# Editing a minibinder against a Nesterenkonia peroxiredoxin

The target is a thioredoxin-dependent peroxiredoxin from Nesterenkonia.

Target sequence: MVGQPAGAPQDLVLGGTAVDAASCGPAPGDEVPDFALRNQYGETVQLEHLSGTPSVLMFYPFAFSRVCSAELTEIREGWSEISALGVRFCAISSDSVYTLRAYAEELGEVHFDLLSDFWPHGAVAKAFGAFDSQKGCPRRVTFVLNDQLHLHRRIAADFTQSRDLAEVLTAVREIHQL

Starting binder: GPREITADEFYRRSVDAELLPGYEPSSLPAQSENAVIIFLEDEDGNIYMTIFDEDTDEARYFLARER

Modelled complex:
């Protein structure tokens, strides 16, 4: 095990322009911003509910879009292997709960949460530094959290590009090796 | 036709609106051929629309019908 303790503060900037650093979202080792979001069934999922296992928070721009659908279908098709790693998976967009319910039906039998960052618009994505104000939607950014809800790894793709699932799974396996 | 509104106005007004599948407005604003269009309807009969451009990852927000 590498000797760096989990939860060690890495962000030394507070107050004043420190607010700008916090608006960039968490850095590796940081506790991530809190949230309480409804899933596709209207159930509330709170950040604290994810404690005790590694978690993957996948922000994406918009339900039913081609790239997002391909990414989430890959997760669904690989779910047996992914879940066997001992990980929680949440996909987060600014779509309404009703839209996400229909989206889950189109994607097929998803076994993970589609979380609605609908109102206040993109507030959780903004807190994570994962909202693009010019494009009006969340970015394609994935946050892999350890079992204490500290950021382990941030994985991003350029707009219109898909993320690499293998990179996400590698990050999860790294957590379990610690 | 549909009136473009800010994202803030769209989300604030449509917070309890439900998905309205199959809605066909009388006109649509110009959009790329690779767009996702979603309609929502609130309990008052207002219809909201989002156009997501898959070529740019940009979202535009509209009030499609106001009652």
């Amino acid at each position: 095990m590498v000797g760096q303790p989990a939860g060690a503060p890495q962000d030394l900037v507070l107050g004043g322009t420190a607010v700008d650093a916090a608006s960039c979202g968490p850095a590796p080792g940081d506790e991530v911003p809190d949230f309480a979001l409804r899933n596709q069934y209207g159930e509330t999922v709170q950040l604290e509910h994810l404690s005790g296992t590694p978690s993957v928070l996948m922000f994406y721009p918009f339900a039913f879009s081609r790239v997002c659908s391909a990414e989430l279908t890959e997760i669904r098709e690989g779910w047996s292997e992914i879940s066997a790693l001992g990980v929680r998976f949440c996909a987060i967009s600014s779509d309404s709960v009703y839209t996400l319910r229909a989206y889950a039906e189109e994607l097929g039998e998803v076994h993970f949460d589609l979380l609605s960052d609908f109102w206040p618009h993109g507030a959780v994505a903004k807190a994570f530094g994962a909202f693009d104000s010019q494009k009006g939607c969340p970015r394609r950014v994935t946050f892999v959290l350890n079992d204490q809800l500290h950021l382990h790894r941030r994985i991003a793709a350029d707009f219109t590009q898909s993320r690499d699932l293998a990179e996400v799974l590698t990050a999860v396996r790294e957590i379990h090796q610690l | 036709g549909p009136r473009e509104i800010t994202a803030d106005e769209f989300y604030r007004r449509s917070v309890d609106a439900e998905l309205l599948p199959g809605y066909e407005p009388s006109s649509l604003p110009a959009q790329s051929e690779n767009a996702v269009i979603i309609f929502l309807e609130d309990e008052d009969g207002n219809i909201y629309m989002t156009i997501f451009d898959e070529d740019t990852d940009e979202a535009r927000y509209f009030l499609a019908r106001e009652r």

Every structure and binding outcome here is a computer prediction, and none has been measured in an experiment.

1. Following glutamine 31 to histidine and phenylalanine 52 to tyrosine, how does the binder compare with the starting design? It is predicted to bind far better, and this mutant becomes the parent sequence. Binder position 31, in a loop, has no lasting target contact either way. On the second strand, Tyr52 keeps the old ring's contacts with the target's Phe62 and Ser65 but leaves Pro61. The binder's Val36, Ile38 and Thr50 lose Phe62, while its Glu54 gains a hydrogen bond to the target's Val67 backbone and its Asp57 a salt bridge to the target's Lys135. These new polar links may explain the gain, though neither edit is tested alone.

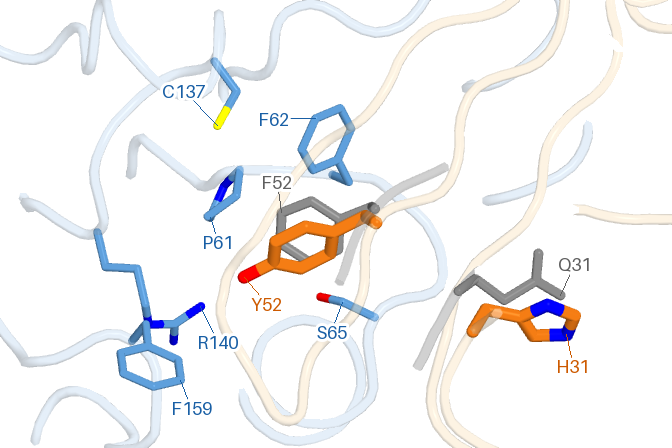
Phenylalanine 52 to tyrosine and glutamine 31 to histidine, with old side chains gray, new ones orange, and target residues including Pro61, Phe62 and Ser65 blue. In every panel, a dashed line is a polar contact in that particular model; a bond that most other predictions lack is treated as absent in the text.

2. Which direction does binding move with aspartate 8 to valine, serine 14 to aspartate and aspartate 55 to glutamate? Sharply downward in the prediction, with no reliable placement of the binder. In the parent sequence, helix residues Asp8 and Ser14 only graze the target's His121 and Phe118, respectively, and loop residue Asp55 forms a salt bridge with the target's Arg66. A new charge near Phe118 could be costly, as could a longer acid beside Arg66.

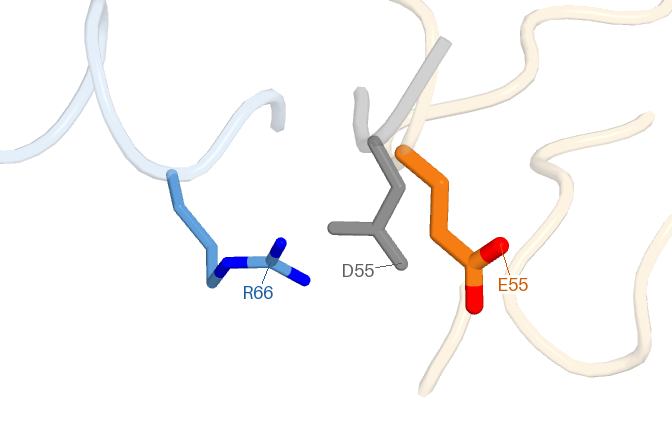
Aspartate 55 to glutamate, shown with the target's Arg66.

3. Will alanine 7 to tyrosine and phenylalanine 10 to tyrosine let the binder engage the target more strongly? Yes, the prediction is stronger, and both edits carry forward. On the binder's helix, Ala7 only brushed the target's His121 and Gly136. Tyr7 rests against both, reaches Phe131, Ser133 and Lys135, and hydrogen-bonds to the Ser133 backbone. Binder position 10 has no steady contact before or after, and the binder's Val15 lets go of the target's Phe118. Tyr7 is the more visible change, but the gain belongs to the pair.

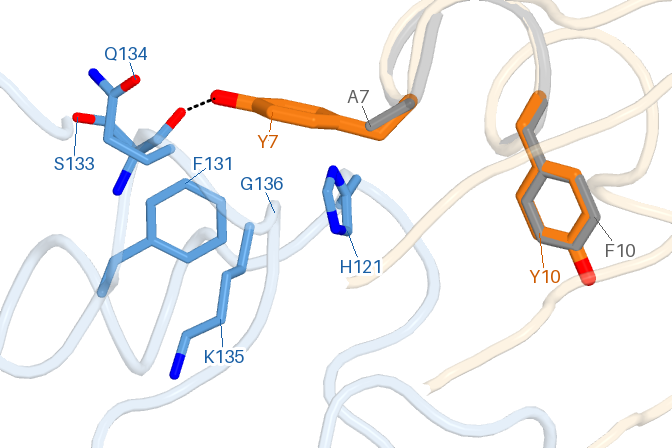
Alanine 7 to tyrosine and phenylalanine 10 to tyrosine, with the target's His121, Phe131 and Ser133 through Gly136.

4. Would tyrosine 11 to histidine, tyrosine 52 to isoleucine and alanine 59 to aspartate be a step backward? Yes, predicted binding worsens greatly, and no convincing complex forms. The binder's Tyr11 had nestled among the target's Ser94, Phe118, Trp119 and His121, while its Tyr52 and Ala59 both met the target's Phe62. The edits shrink one ring, remove another and put a charge by a hydrophobic side chain, and any of these could be responsible.

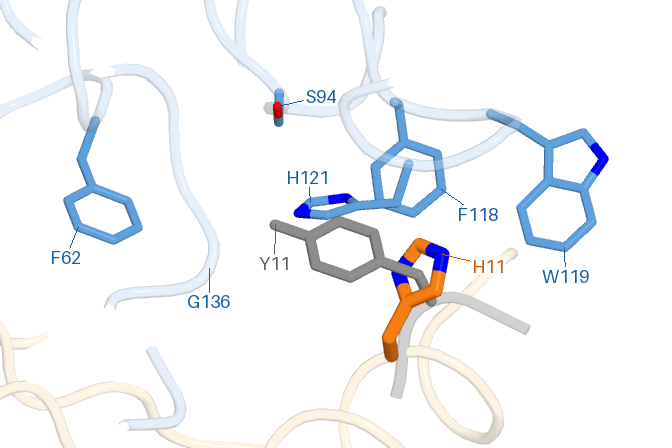
Tyrosine 11 to histidine, with target residues including Ser94, Phe118, Trp119 and His121.

5. After tyrosine 11 to phenylalanine, leucine 19 to alanine and asparagine 34 to tyrosine, how does the mutant compare with the parent sequence? It is predicted to bind worse. All three positions keep their target partners: Ser94, Phe118, Trp119 and His121 for Phe11, Tyr98 for Ala19, and Arg66 for Tyr34. The binder's Ile38 trades the target's Phe64 for Thr99. That trade, the missing hydroxyl or the smaller side chain at 19 may matter, but the contacts give no clear answer.

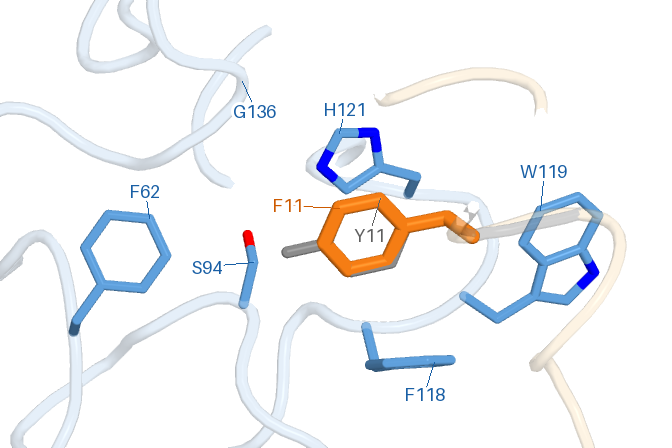
Tyrosine 11 to phenylalanine, with target residues including Ser94, Phe118, Trp119 and His121.

6. Which way does binding go with tyrosine 7 to alanine and proline 21 to lysine? Nowhere; the prediction stays about flat, and the parent sequence is kept. Ala7 gives up the tyrosine's hydrogen bond and broad contact, merely skimming the target's His121 and Gly136. The binder's Val15 regains the target's Phe118, and loop residue Lys21 just reaches the target's Ala102 and Glu105, where proline had no steady contact. These gains may offset the loss, or Tyr7 may matter less than its contacts suggest.

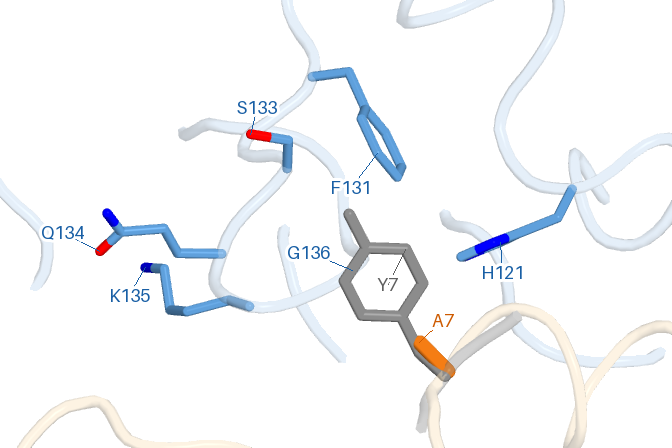
Tyrosine 7 to alanine, with the target's His121, Phe131 and Ser133 through Gly136.

7. Will leucine 40 to valine and aspartate 57 to glutamate strengthen the binder's hold? No, the predicted hold is far weaker, and the binder's position becomes uncertain. Leu40, on the first strand, lay against the target's Phe118. Asp57, on the third, touched the target's Phe159 and formed the salt bridge with Lys135. Both edits preserve the chemistry but change the length, which suggests that reach matters at one or both sites.

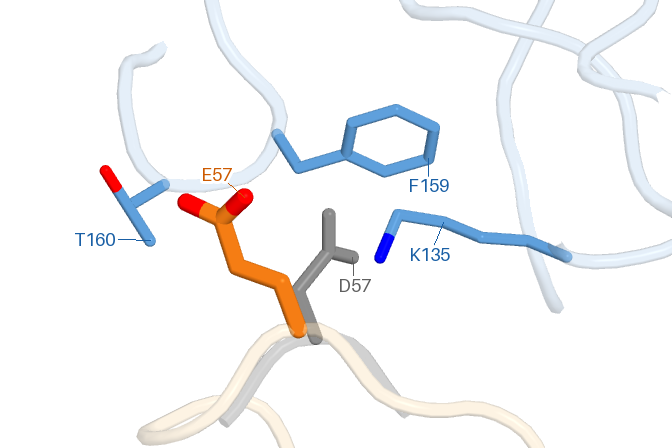
Aspartate 57 to glutamate, with the target's Lys135, Phe159 and Thr160.

8. Would tyrosine 7 to proline and tyrosine 11 to phenylalanine set the binder back? Yes, predicted binding falls a long way. Pro7 keeps only the target's Gly136, losing the tyrosine's other neighbors and its hydrogen bond to Ser133, while Phe11 keeps its contacts. Since alanine was tolerated at 7 alongside another edit, lost bulk seems an incomplete explanation. Proline may disturb the helix, and Phe11 has now appeared in two weaker mutants.

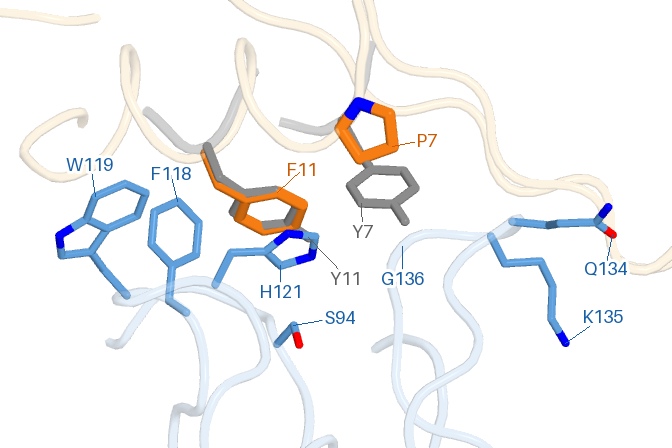
Tyrosine 7 to proline and tyrosine 11 to phenylalanine, with target residues including Phe118, Trp119, His121 and Gly136.

9. How does the binder fare with tyrosine 7 to serine and arginine 12 to isoleucine? It is predicted to bind far worse than the parent sequence, with no dependable binding arrangement. Serine is too short to cover the target's His121, Phe131 and Lys135 as Tyr7 did, but so was alanine. That casts some suspicion on losing the binder's Arg12, whose long side chain lay along the target's Trp119, a pairing that generally suits arginine.

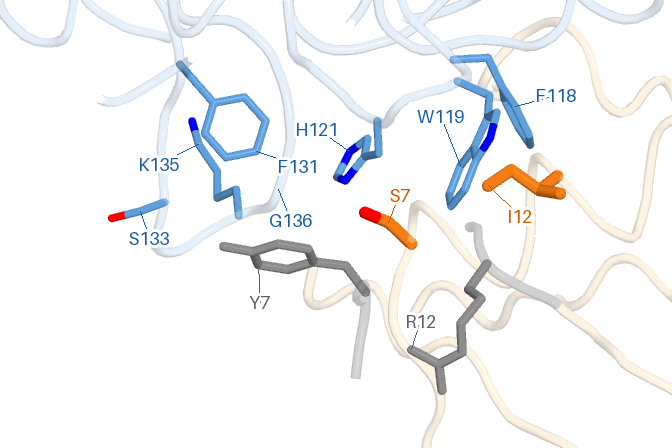
Tyrosine 7 to serine and arginine 12 to isoleucine, laid onto the parent sequence's pose, with target residues including Trp119, His121 and Ser133.

10. Where does binding head with serine 14 to alanine, leucine 19 to proline and tyrosine 61 to phenylalanine? Steeply downward, according to the prediction. Ala14 grazes the target's Phe118 as serine did, and Pro19 still meets the target's Tyr98. On the third strand, the binder's Tyr61 had hydrogen-bonded to the backbone of the target's Lys135 and Gly136. Phenylalanine lacks the hydroxyl and only brushes those residues and Phe62. The lost bonds are a plausible cause, though proline could also strain its loop.

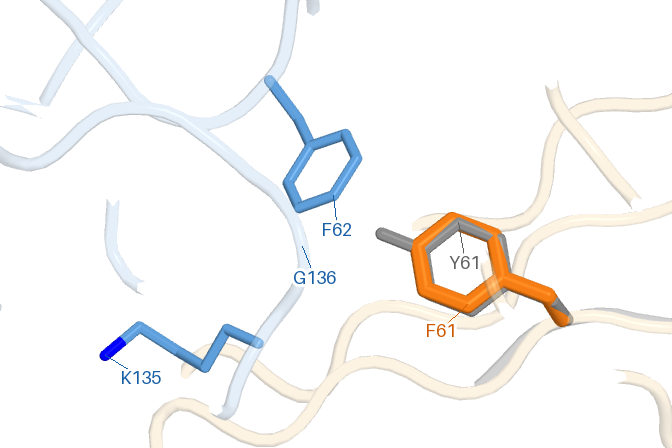
Tyrosine 61 to phenylalanine, with the target's Phe62, Lys135 and Gly136.

11. Will proline 21 to lysine, isoleucine 38 to valine and isoleucine 51 to leucine give stronger engagement? Yes, predicted binding improves, and this mutant is the new parent sequence. Lys21 again comes lightly against the target's Ala102 and Glu105, and Val38 keeps isoleucine's contact with the target's Phe64. Binder position 51, on the second strand, has no steady target contact in either form. Lysine's charge should suit Glu105, but no salt bridge appears, and such small contact changes leave the gain largely unexplained.

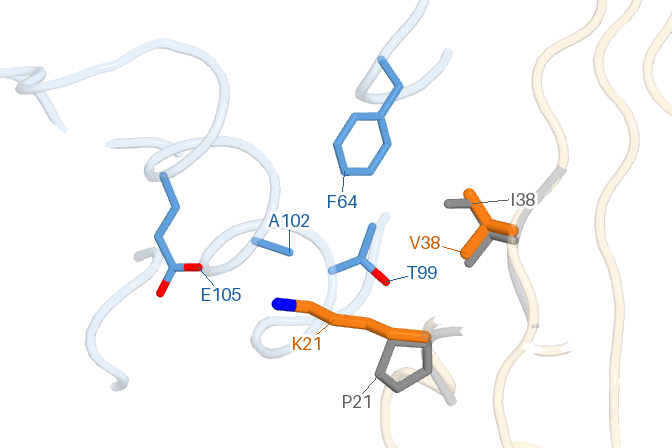
Isoleucine 38 to valine and proline 21 to lysine, with the target's Phe64, Thr99, Ala102 and Glu105.

12. Would leucine 19 to phenylalanine, valine 36 to tryptophan and alanine 59 to isoleucine be a step backward? Yes, a large one in the prediction, which no longer settles on a placement. Leu19 sat against the target's Tyr98, Val36 against its Phe64 and Ser65, and Ala59 against its Phe62 and Lys135. Every edit adds bulk where the surfaces already meet, so crowding is a reasonable guess.

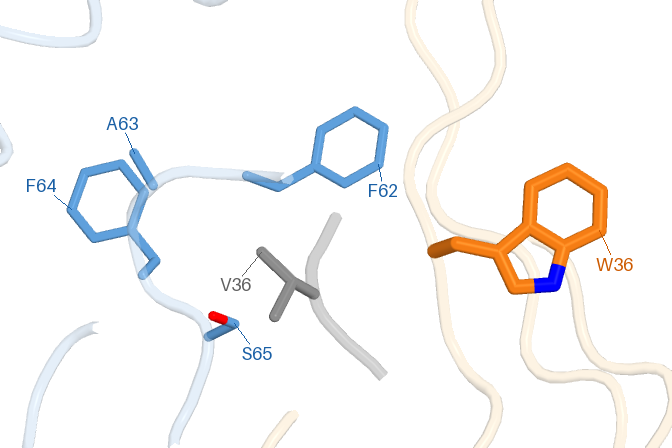
Valine 36 to tryptophan, laid onto the parent sequence's pose, with the target's Phe62 through Ser65.

13. Following arginine 12 to tyrosine and leucine 19 to isoleucine, how does the mutant measure up? Its predicted binding is far worse. Tyr12 loses arginine's contact with the target's Trp119, and Ile19 moves from the target's Tyr98 to Phe64 and Ala102. The binder's Tyr7, Tyr11 and Val38 also lose the target's Lys135, Trp119 and Phe64, respectively. One or both edits appear to loosen the fit beyond their own positions.

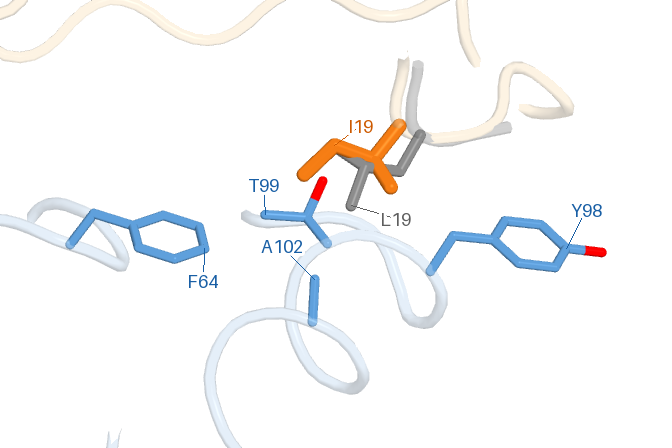
Leucine 19 to isoleucine, with the target's Phe64, Tyr98, Thr99 and Ala102.

14. Which direction does binding take with alanine 17 to aspartate and leucine 19 to glutamine? Far downward in the model, which cannot place the binder with confidence. Both loop residues faced the target's Tyr98, Ala17 lightly and Leu19 more closely. Charged and polar replacements may be poor partners for that ring, although nonpolar replacements at 19 have also appeared only in weaker mutants.

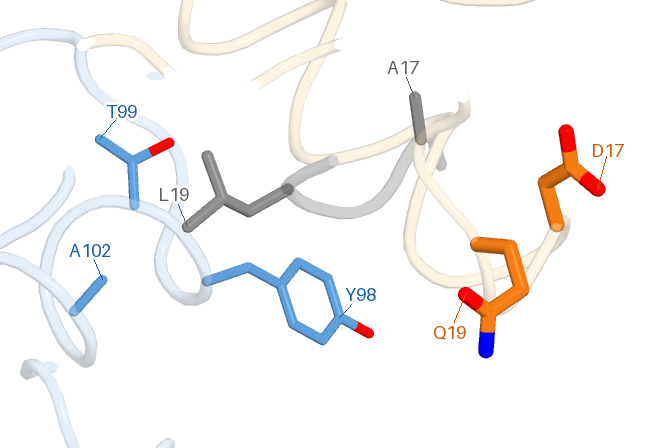
Alanine 17 to aspartate and leucine 19 to glutamine, laid onto the parent sequence's pose, with the target's Tyr98, Thr99 and Ala102.

15. Will alanine 17 to glycine and glutamate 18 to arginine make the binder hold more tightly? No, it is expected to hold about as tightly, and the parent sequence stays. Gly17 still skims the target's Tyr98, Arg18 leans on that ring as glutamate did, and the binder's Val15 regains the target's Phe118. Tolerance of the reversed charge suggests that position 18 works mainly through the carbon stretch of its side chain.

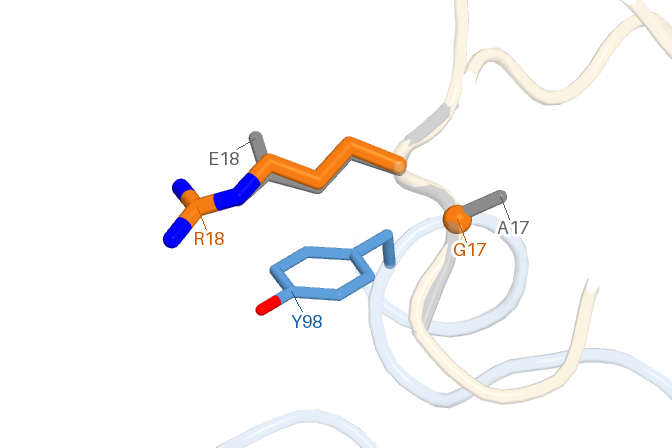
Alanine 17 to glycine and glutamate 18 to arginine, with the target's Tyr98.

16. Would alanine 17 to valine and alanine 59 to isoleucine cost the binder ground? Yes, predicted binding drops sharply, leaving no trustworthy complex. Branched side chains replace the binder's methyl groups beside the target's Tyr98 (position 17) and its Phe62 and Lys135 (position 59). Every larger residue tried at either position has come with a steep loss, which suggests limited room, though none was tried alone.

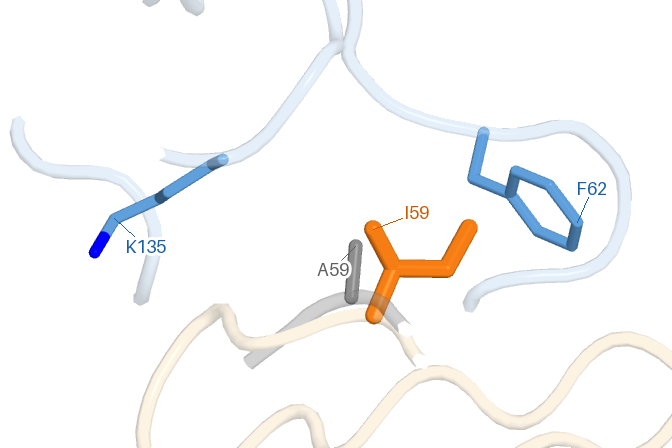
Alanine 59 to isoleucine, with the target's Phe62 and Lys135.

17. With lysine 21 to glutamate and tyrosine 52 to alanine, how does the binder compare with the parent sequence? It is predicted to bind far worse, and it shifts on the target. Glu21 loses lysine's light touch on the target's Ala102 and Glu105, and Ala52 loses the target's Phe62 and Ser65. The binder's Val36 and Glu54 also leave Ser65, and its Val38 leaves the target's Phe64. The ring at 52 probably helps seat the strands, though repulsion between Glu21 and the target's Glu105 could contribute.

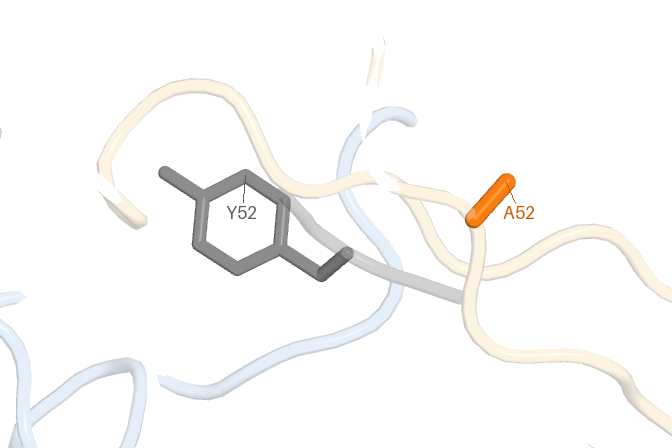
Tyrosine 52 to alanine, with the old binder laid onto the new pose and no target residue close enough to be drawn.

The best design overall is mutant 11, which has a confidently modelled interface and is predicted to bind far better than the start. It carries alanine 7 to tyrosine, phenylalanine 10 to tyrosine, proline 21 to lysine, glutamine 31 to histidine, isoleucine 38 to valine, isoleucine 51 to leucine and phenylalanine 52 to tyrosine.

Final binder: GPREITYDEYYRRSVDAELLKGYEPSSLPAHSENAVIVFLEDEDGNIYMTLYDEDTDEARYFLARER

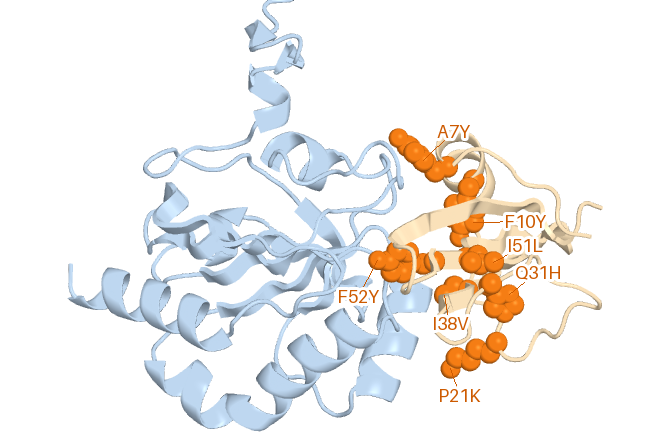
The whole final complex, with the target pale blue, the binder pale orange and side chains that differ from the start as orange spheres.

What does this target want from a binder? Because the edits came in groups, each preference is an inference. Around the target's Phe118, Trp119 and His121, the predictions favor tyrosine at binder position 11, arginine at 12 and leucine at 40. Tyr7 extends this patch to the target's Ser133, though it may be dispensable. Against the target's Phe62, Phe64 and Ser65, they favor tyrosine at 52, with compact nonpolar residues at 36, 38 and 59. Beside the target's Tyr98, they favor leucine at 19 and alanine or glycine at 17, while 18 accepts a long side chain of either charge.

The favored polar links run from the binder's Glu54 to the target's Arg66 and Val67, from its Asp57 to the target's Lys135, and from its Tyr61 to the backbone of the target's Lys135 and Gly136. The predictions argue against adding bulk at binder positions 17, 36 and 59, removing the ring at 52, dropping the hydroxyls at 11 and 61, lengthening the aspartates at 55 and 57, or placing proline at 7 or 19.